# Varying an antibody Fv against a ubiquitin-like domain-containing protein

The target is a ubiquitin-like domain-containing protein from Endopterygota.

Target sequence: MKIFIKVLQGDGCMIEVTESMKILDVKKQIENHLKVPLSQQTLVLLGRTLADDQTIGSYPKIKDGTKVHLVMKKPESLDEVLARFLHKYYSEKQTKLIVEKFMKDFHDKVKSLSLDDLERLAISYLNDENM

Starting Fv, numbered sequentially along each chain: VH: QVQLVQSGAEVKKPGASVKVSCKASGYTFTGYFINWVRQAPGQGLEWMGWIDPEAGYADYAQKVQGRVTMTADTSTSTAYMDLRSLRSDDTAVYYCARVGEEEQEGGLAVWGQGTTVTVSS VL: DIVMTQTPLSLSVTPGQPASISCKSSQSVMDFSGENQLYWYLQKPGQPPQLLIYEGSNRVSGVPDRFSGSGSGTDFTLKISRVEAEDVGIYYCMQSLDLRYTFGQGTKVEIK

In silico complex, binder last:
């Protein structure tokens, strides 16, 4: 059967599926067609998120021609990335405190920068990445 | 058993912000969108948008685009609707709602009790 | 967005008599699989809306059989075969196509 994958604000694609295919297998096909990483994919039918370990056939509302929405997962924010990293070394309470102070200091610093300052900082970061 | 329980009534001045909470119980919170619908006094229902708790992504009705932020905290199974730059015509009852299961899928079958927001000087 | 237009906006009905509410969409609410993404709600005074009819014609479990939905594509009808006192309130149609929801203006049903 054929289903339509609609990206929320973009072009979609048509995927040929079988009732025995798992949602995870469908996401792998979407990764190949649309180049959206598996880890960022959420498939949604009628406001319900499809579970990776379920089959197409376990969703009776999925029929030939059904539209399934692809909602891309929100990228982790800087504070979330920092928290995940710091949990390796600090307690949850300590991590929360460090992240909160860092984020405040970061925002305050960014707000004080001129366009020239931001340009110089960007060039510096790009040179570090090339190292 | 599926329930949506909302925060209490709010009175705000024009230009302020309001944040309404919607605590979910009795189901897997990340498995369903939370929709927000409002109703001004004596008026009809107006869809405002939804939040996908799994993806952390929201979509909004055009009328409120730019003034509203919908979020979800998966650790507390709570959705939030933050409406900014309040005007008197934002006075309404605000509902959170979720689609039904199986036979009722696609329809908003589970509703919170509503939160009255009054915007007056 | 799809505009939903209800008629009439108000109905005054003698108890035990039928009522009929029309809902028209500005474009088809049928999805590619042939299902109508059209829903009927009743909002009783002081309560949140409750879902009565899903996918145009299917009654929610526990909804009395005096309620029936019909129609397809752009034209839909909710019928109440014998209006009772507990049916008083405002009825809304809603479409859910493409996860962007719109409601009709509402039809107030009251007993005369």
């Amino acid at each position: 059967m054929k289903i339509f994958i609609k990206v929320l604000q973009g072009d979609g694609c048509m995927i040929e599926v079988t009732e025995s295919m798992k949602i995870l297998d469908v996401k792998k096909q979407i990764e190949n067609h649309l180049k959206v990483p598996l880890s960022q994919q959420t498939l949604v039918l009628l406001g319900r998120t499809l579970a990776d370990d379920q089959t197409i056939g376990s969703y009776p509302k999925i029929k030939d021609g059904t539209k399934v929405h692809l909602v891309m997962k929100k990228p982790e924010s800087l504070d979330e990335v920092l928290a995940r990293f710091l949990h390796k070394y600090y307690s949850e309470k300590q991590t929360k405190l460090i992240v909160e102070k860092f984020m405040k200091d970061f925002h305050d610093k960014v707000k004080s920068l001129s366009l020239d300052d931001l340009e110089r900082l960007a060039i510096s970061y790009l040179n570090d990445e090339n190292m | 058993q599926v329930q949506l329980v909302q925060s209490g009534a709010e009175v705000k001045k024009p230009g302020a912000s309001v944040k309404v909470s919607c605590k979910a119980s009795g189901y897997t919170f990340t498995g369903y969108f939370i929709n927000w619908v409002r109703q001004a006094p004596g008026q009809g229902l107006e869809w405002m948008g939804w939040i996908d708790p799994e993806a952390g992504y929201a979509d909004y009705a055009q009328k409120v685009q730019g003034r509203v932020t919908m979020t979800a905290d998966t650790s507390t199974s709570t959705a939030y609707m933050d409406l900014r730059s309040l005007r008197s015509d934002d006075t309404a009852v605000y509902y959170c709602a979720r689609v039904g299961e199986e036979e009722q899928e696609g329809g908003l079958a589970v509703w919170g009790q509503g939160t009255t927001v009054t915007v007056s000087s | 967005d799809i505009v939903m237009t209800q008629t009439p906006l108000s109905l005054s009905v003698t108890p035990g008599q039928p009522a009929s509410i029309s809902c028209k969409s500005s474009q088809s609410v049928m999805d590619f699989s042939g299902e109508n993404q059209l829903y009927w709600y009743l909002q009783k005074p002081g309560q949140p809306p409750q879902l009565l009819i899903y996918e145009g014609s299917n009654r929610v479990s526990g909804v009395p059989d005096r309620f029936s939905g019909s129609g397809s594509g752009t034209d839909f009808t909710l019928k109440i075969s014998r209006v009772e006192a507990e049916d008083v309130g405002i009825y809304y149609c809603m479409q859910s196509l493409d996860l962007r929801y719109t409601f009709g203006q509402g039809t107030k049903v009251e007993i005369k």

All structures and binding outcomes here are computer predictions, not measurements.

## The heavy and light loops around the target's strands

Step 1 pairs heavy W50V with light F32Y, and predicted affinity is lower than for the starting design, our first incumbent. In CDR-H2, heavy W50 rests against target L8, a hydrophobic contact that the shorter valine loses. In CDR-L1, the tyrosine meets target F4 and G65, where phenylalanine only grazes G65, and heavy G106 gains a backbone hydrogen bond to target L46. Losing the tryptophan probably outweighs these gains.

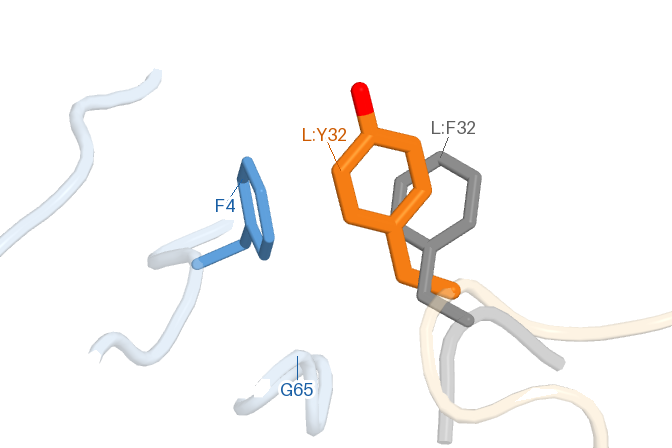
Light F32Y near target F4 and G65, with the old side chain gray, the new one orange and target residues blue. In every panel, a dashed line is a polar contact in that particular model; a bond that most other predictions lack is treated as absent in the text.

Step 2 combines heavy D59L and V99L, and the modelled interaction gets much weaker. Heavy D59 in CDR-H2 has no stable target contact, while heavy V99 in CDR-H3 lies against target G47. The variant cannot be placed reliably on the target. A longer leucine may crowd that glycine, but either edit could be responsible.

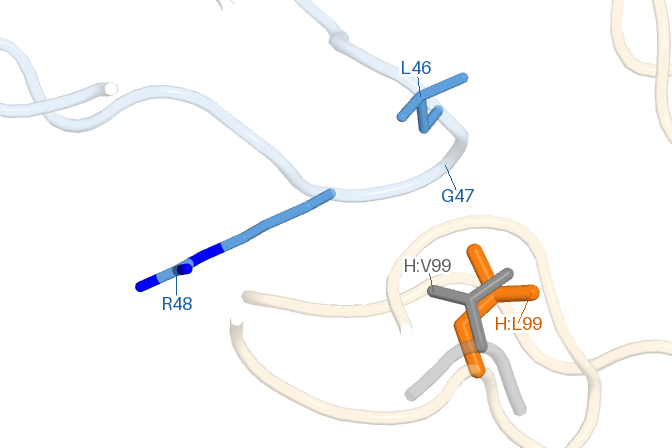
Heavy V99L beside target L46, G47 and R48.

In step 3, heavy W50V with heavy E54Y underperforms badly in silico. The contact with target L8 disappears again. Heavy E54, also in CDR-H2, touches target T42 and T49 and forms a salt bridge with K73, whereas tyrosine keeps only T42. Giving up hydrophobic packing and a charge pair together may explain the size of the drop.

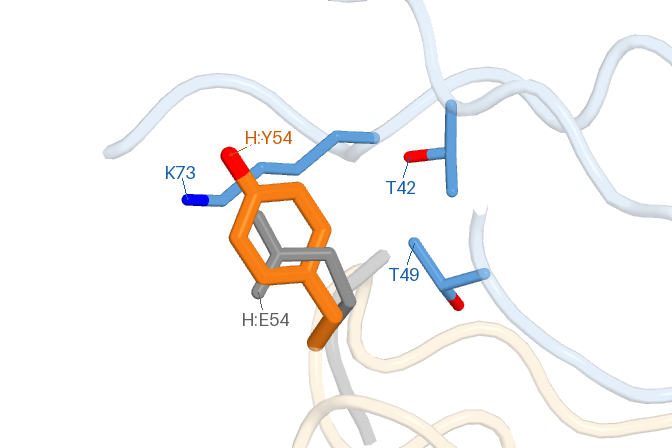
Heavy E54Y with target T42, T49 and K73.

Step 4 tries heavy F33Y and A55Q, with a strongly negative predicted effect. Heavy F33 in CDR-H1 sits against target V44 and G47, and heavy A55 in CDR-H2 against target V71 and K73. Both edits add bulk and polarity where the surfaces already meet. Crowding is plausible, although no dependable bound structure emerges to show it.

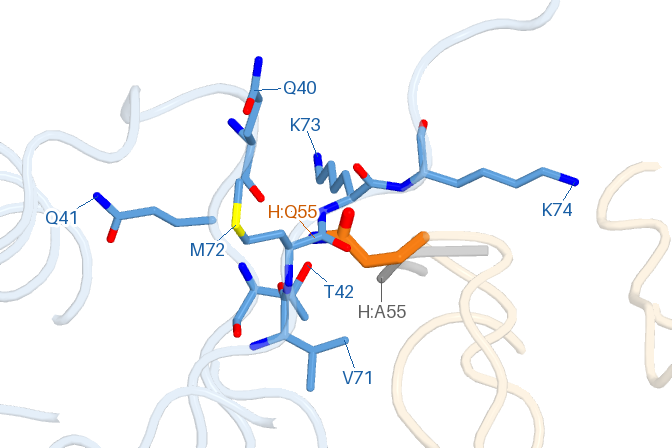
Heavy A55Q, laid onto the incumbent's pose, near target T42, V71 and K73.

Step 5, heavy A55S with light L99I, is predicted to bind far more weakly. Serine puts a hydroxyl near the hydrophobic target V71. Isoleucine moves the branch point of a CDR-L3 side chain that fits against target L46 and H69. The variant's placement is uncertain and the edits cannot be separated, but even conservative changes appear costly here. The starting design remains the incumbent.

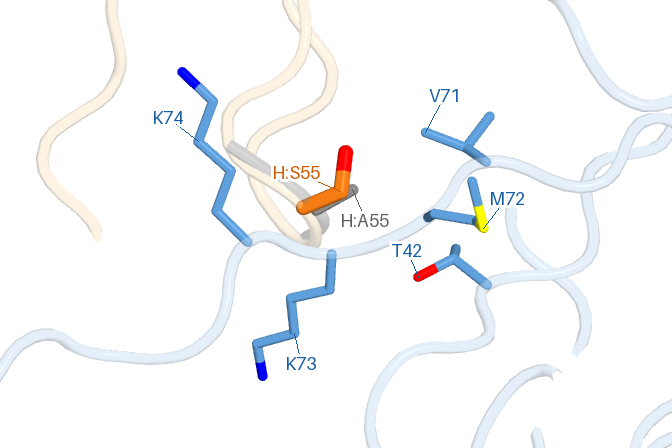
Heavy A55S beside target T42, V71 and K73.

## CDR-H1 and CDR-H2 beside target G47 and T49

Step 6 makes heavy F33N alone, and the modelled interaction gets stronger. Asparagine gives up the ring's contact with target V44 but keeps both the packing and the backbone-to-backbone hydrogen bond with target G47. No new contact explains the gain, though a small polar group may suit this stretch of target backbone better. The edit is carried forward.

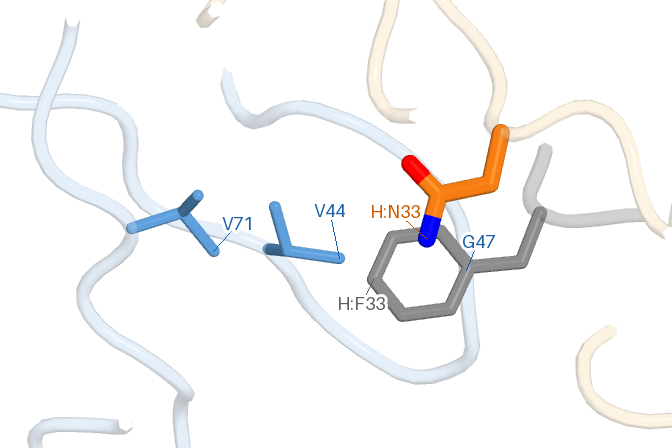
Heavy F33N with target V44, G47 and V71.

Step 7 adds heavy D52N, and predicted affinity is higher again. The CDR-H2 aspartate only brushes target T42, V44, T49 and V71, while asparagine forms a hydrogen bond to T49. An amide can donate hydrogen bonds, unlike a carboxylate, and is probably easier to bury near two valines. The incumbent now carries both asparagines.

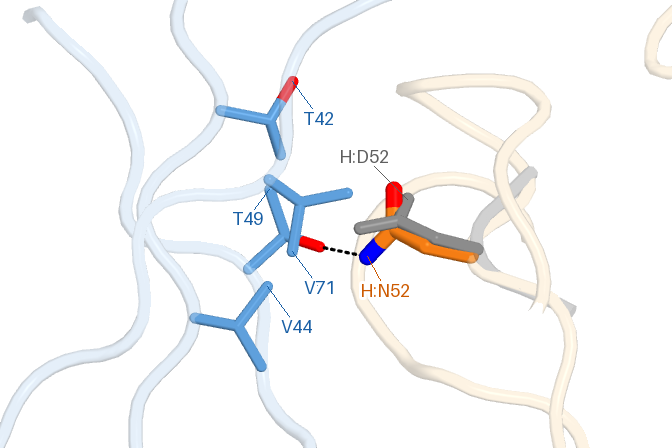
Heavy D52N among target T42, V44, T49 and V71.

## CDR-L1, CDR-H3 and the CDR-H2 turn

Step 8, light S33V, leaves predicted affinity about the same. The CDR-L1 serine skims the target loop from K63 to T66, and valine settles against G65 and T66. Meanwhile, heavy E103 and E105 lose their contacts with target K61, and light F32 loses target G65. These changes may cancel, and the incumbent stays.

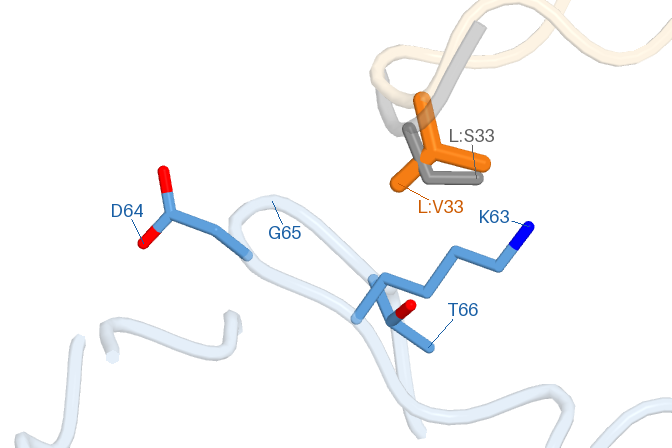
Light S33V along the target loop from K63 to T66.

Step 9 joins heavy E103Q to light F32Y, and the predicted effect is neutral. Heavy position 103 in CDR-H3 keeps its backbone hydrogen bond to target K61, which evidently needs no negative charge. Light F32 touches target F4, G65 and K67 in this incumbent, while tyrosine retains only G65. Neither edit is kept, and the result hints that heavy W50V drives the loss in step 1.

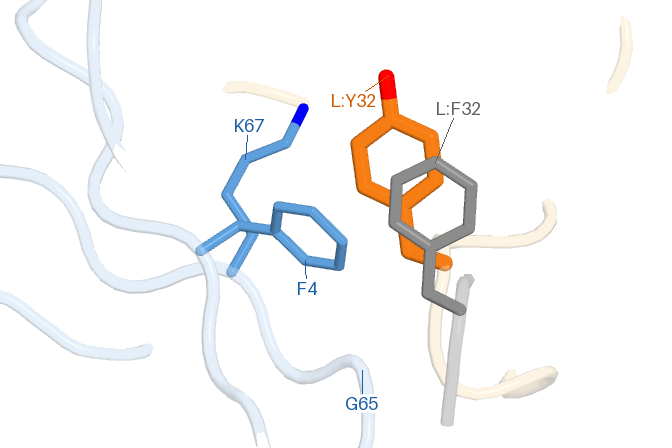
Light F32Y near target F4, G65 and K67.

With heavy A55H in step 10, the Fv is predicted to bind much more weakly. Alanine nestles among target T42, V71 and K73. Histidine holds only T42, and neighbouring heavy E54 loses target T49. The site seems too tight for a ring. A preference for a small nonpolar group would also fit the paired glutamine and serine edits in steps 4 and 5.

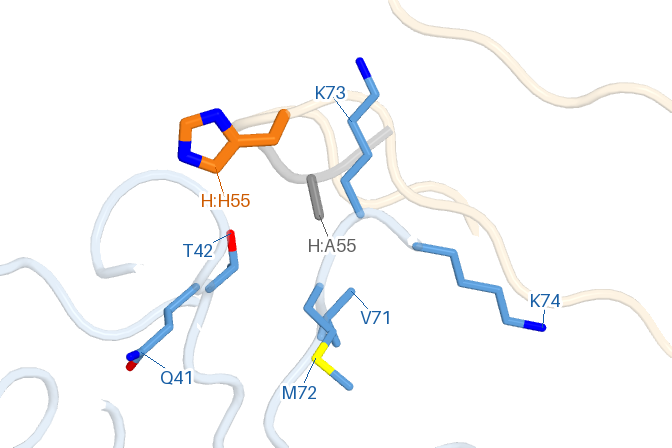
Heavy A55H facing target T42, V71 and K73.

Step 11 moves one residue along to heavy G56L, and the modelled interaction is essentially unchanged. Neither glycine nor leucine makes a lasting target contact, which probably explains why bulk is tolerated here. The incumbent keeps its glycine.

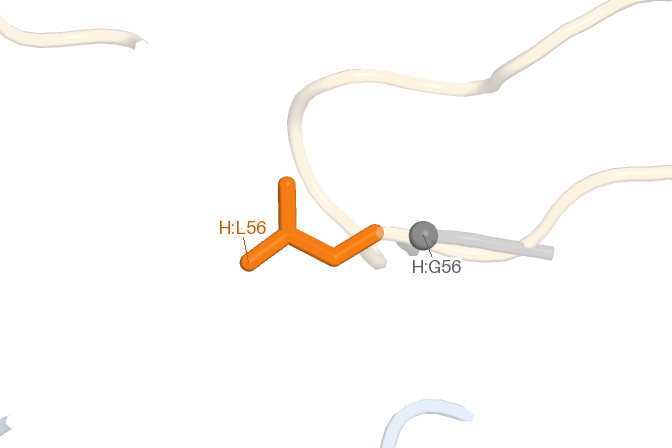
Heavy G56L, with no target residue close enough to be drawn.

Step 12 combines heavy E105G with light F32N and outperforms the incumbent in silico. In CDR-H3, heavy E105 forms a salt bridge with target R48 and leans on L46 and K61. Glycine trades these for a backbone hydrogen bond to target R48, and heavy G100 and E101 each gain one too. Heavy V99 shifts from target G47 to R48. Light N32 keeps target G65 but loses F4 and K67.

Glycine's flexibility may let the loop gather its backbone around the arginine, repaying the lost salt bridge. Neither edit is tested alone, however, so the credit stays with the pair, and both enter the incumbent.

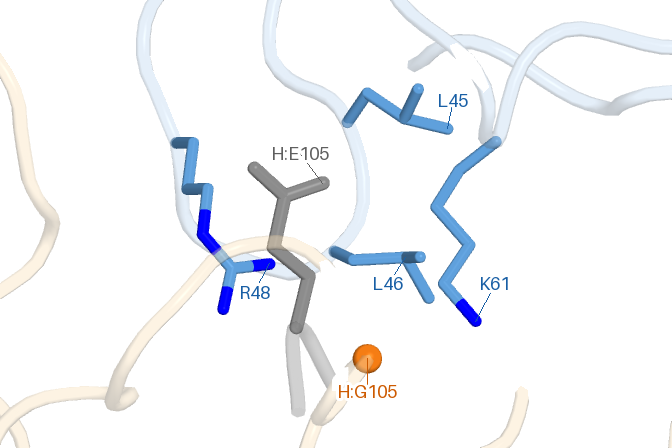
Heavy E105G near target L46, R48 and K61.

Step 13 tests light N32R, with no appreciable change in predicted binding. Arginine keeps target G65 and reaches F4, but brings its positive charge close to target K67. Repulsion may offset the added packing, and asparagine stays.

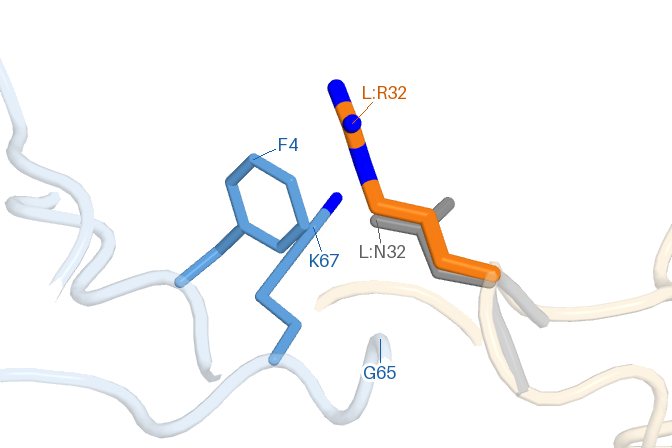
Light N32R beside target F4, G65 and K67.

## Side chains facing target T42, L46 and T49

Step 14, heavy E54A with heavy V99P, performs on a par with the incumbent in silico. Alanine largely withdraws from target T42 and T49, and proline lies against target G47 where valine meets R48. Heavy E54 already lacks its earlier salt bridge to target K73, so shortening it may cost little. Neither edit is adopted.

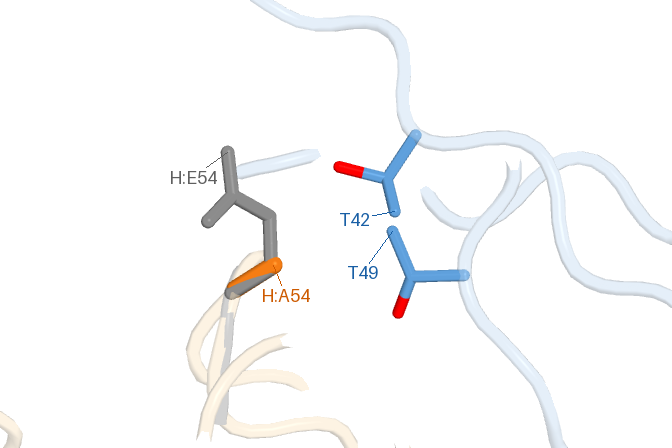
Heavy E54A with target T42 and T49.

Step 15 introduces light Q37Y in CDR-L1, and predicted affinity holds level. Glutamine scarcely reaches target L46, while the aromatic ring rests against it, and light N32 picks up target F4. The contacts do not explain why this extra packing brings no benefit. The incumbent stands.

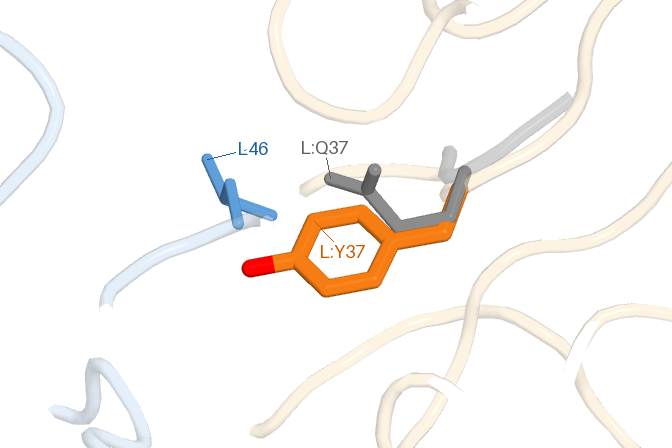
Light Q37Y next to target L46.

Step 16 reverses a charge with heavy E54R, and the predicted effect is negligible. Arginine lies against target T42 and T49 just as glutamate does. Both threonines are uncharged, which may be why the sign matters little. Glutamate is retained.

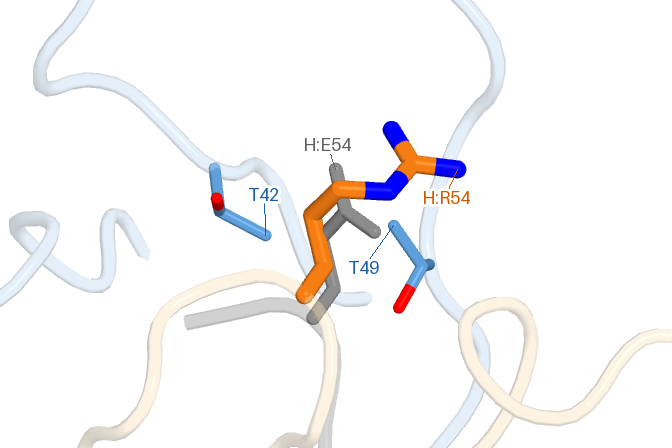
Heavy E54R beside target T42 and T49.

Step 17 tries heavy E54Y alone, and the modelled interaction is about as strong as before. Tyrosine preserves the contacts with target T42 and T49, although heavy A55 loses target V71. The edit is not kept. Its tolerance suggests a role for heavy W50V in step 3, but the background differs, and there the tyrosine also removes a salt bridge.

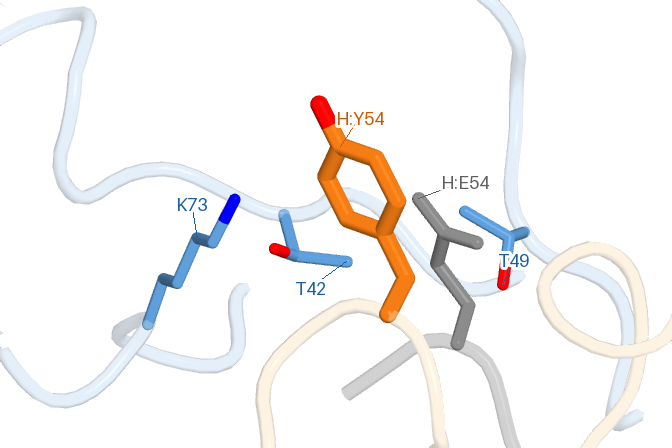
Heavy E54Y near target T42, T49 and K73.

## The whole interface

The best design is the incumbent from step 12, carrying heavy F33N, D52N and E105G with light F32N. It is predicted to bind far more tightly than the start, and its interface is modelled with confidence.

Final Fv: VH: QVQLVQSGAEVKKPGASVKVSCKASGYTFTGYNINWVRQAPGQGLEWMGWINPEAGYADYAQKVQGRVTMTADTSTSTAYMDLRSLRSDDTAVYYCARVGEEEQGGGLAVWGQGTTVTVSS VL: DIVMTQTPLSLSVTPGQPASISCKSSQSVMDNSGENQLYWYLQKPGQPPQLLIYEGSNRVSGVPDRFSGSGSGTDFTLKISRVEAEDVGIYYCMQSLDLRYTFGQGTKVEIK

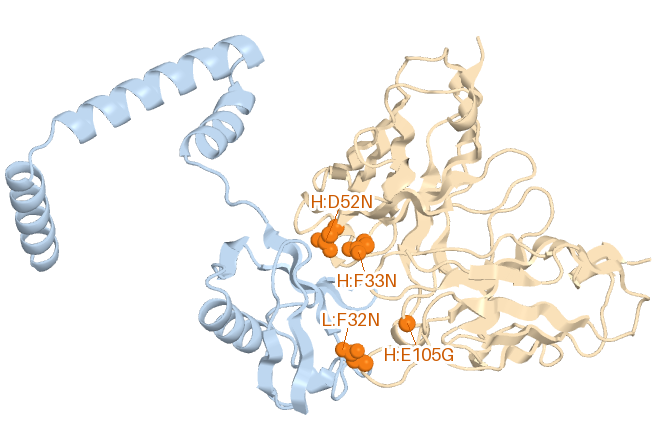
The final complex, with the target pale blue, the binder pale orange and side chains that differ from the start as orange spheres.

The predictions favor a binder that meets target G47, R48 and T49 with compact residues and hydrogen bonds. Asparagine is supported individually at heavy 33 and 52. Glycine at heavy 105, supported together with light N32, accompanies a CDR-H3 backbone that bonds repeatedly to target R48.

Around this polar centre, they favor keeping the hydrophobic contacts: heavy W50 on target L8, the small heavy A55 on target T42 and V71, and light L99 on target L46 and H69. Of these, only the alanine is tested alone. Light E35, E55 and D98 pair with target K63, K61 and K6/K67 respectively, suggesting that acidic side chains suit this flank, though none is varied.

Heavy 54 accepts varied side chains in the final background, and the other edits at heavy 56 and light 32, 33 and 37 bring no predicted gain. The clearest thing to avoid is bulk at heavy 55. Paired edits also argue for caution about polarity there, shrinking heavy W50, reshaping light L99, or placing leucine at heavy 99, where the more compact valine and proline are accommodated.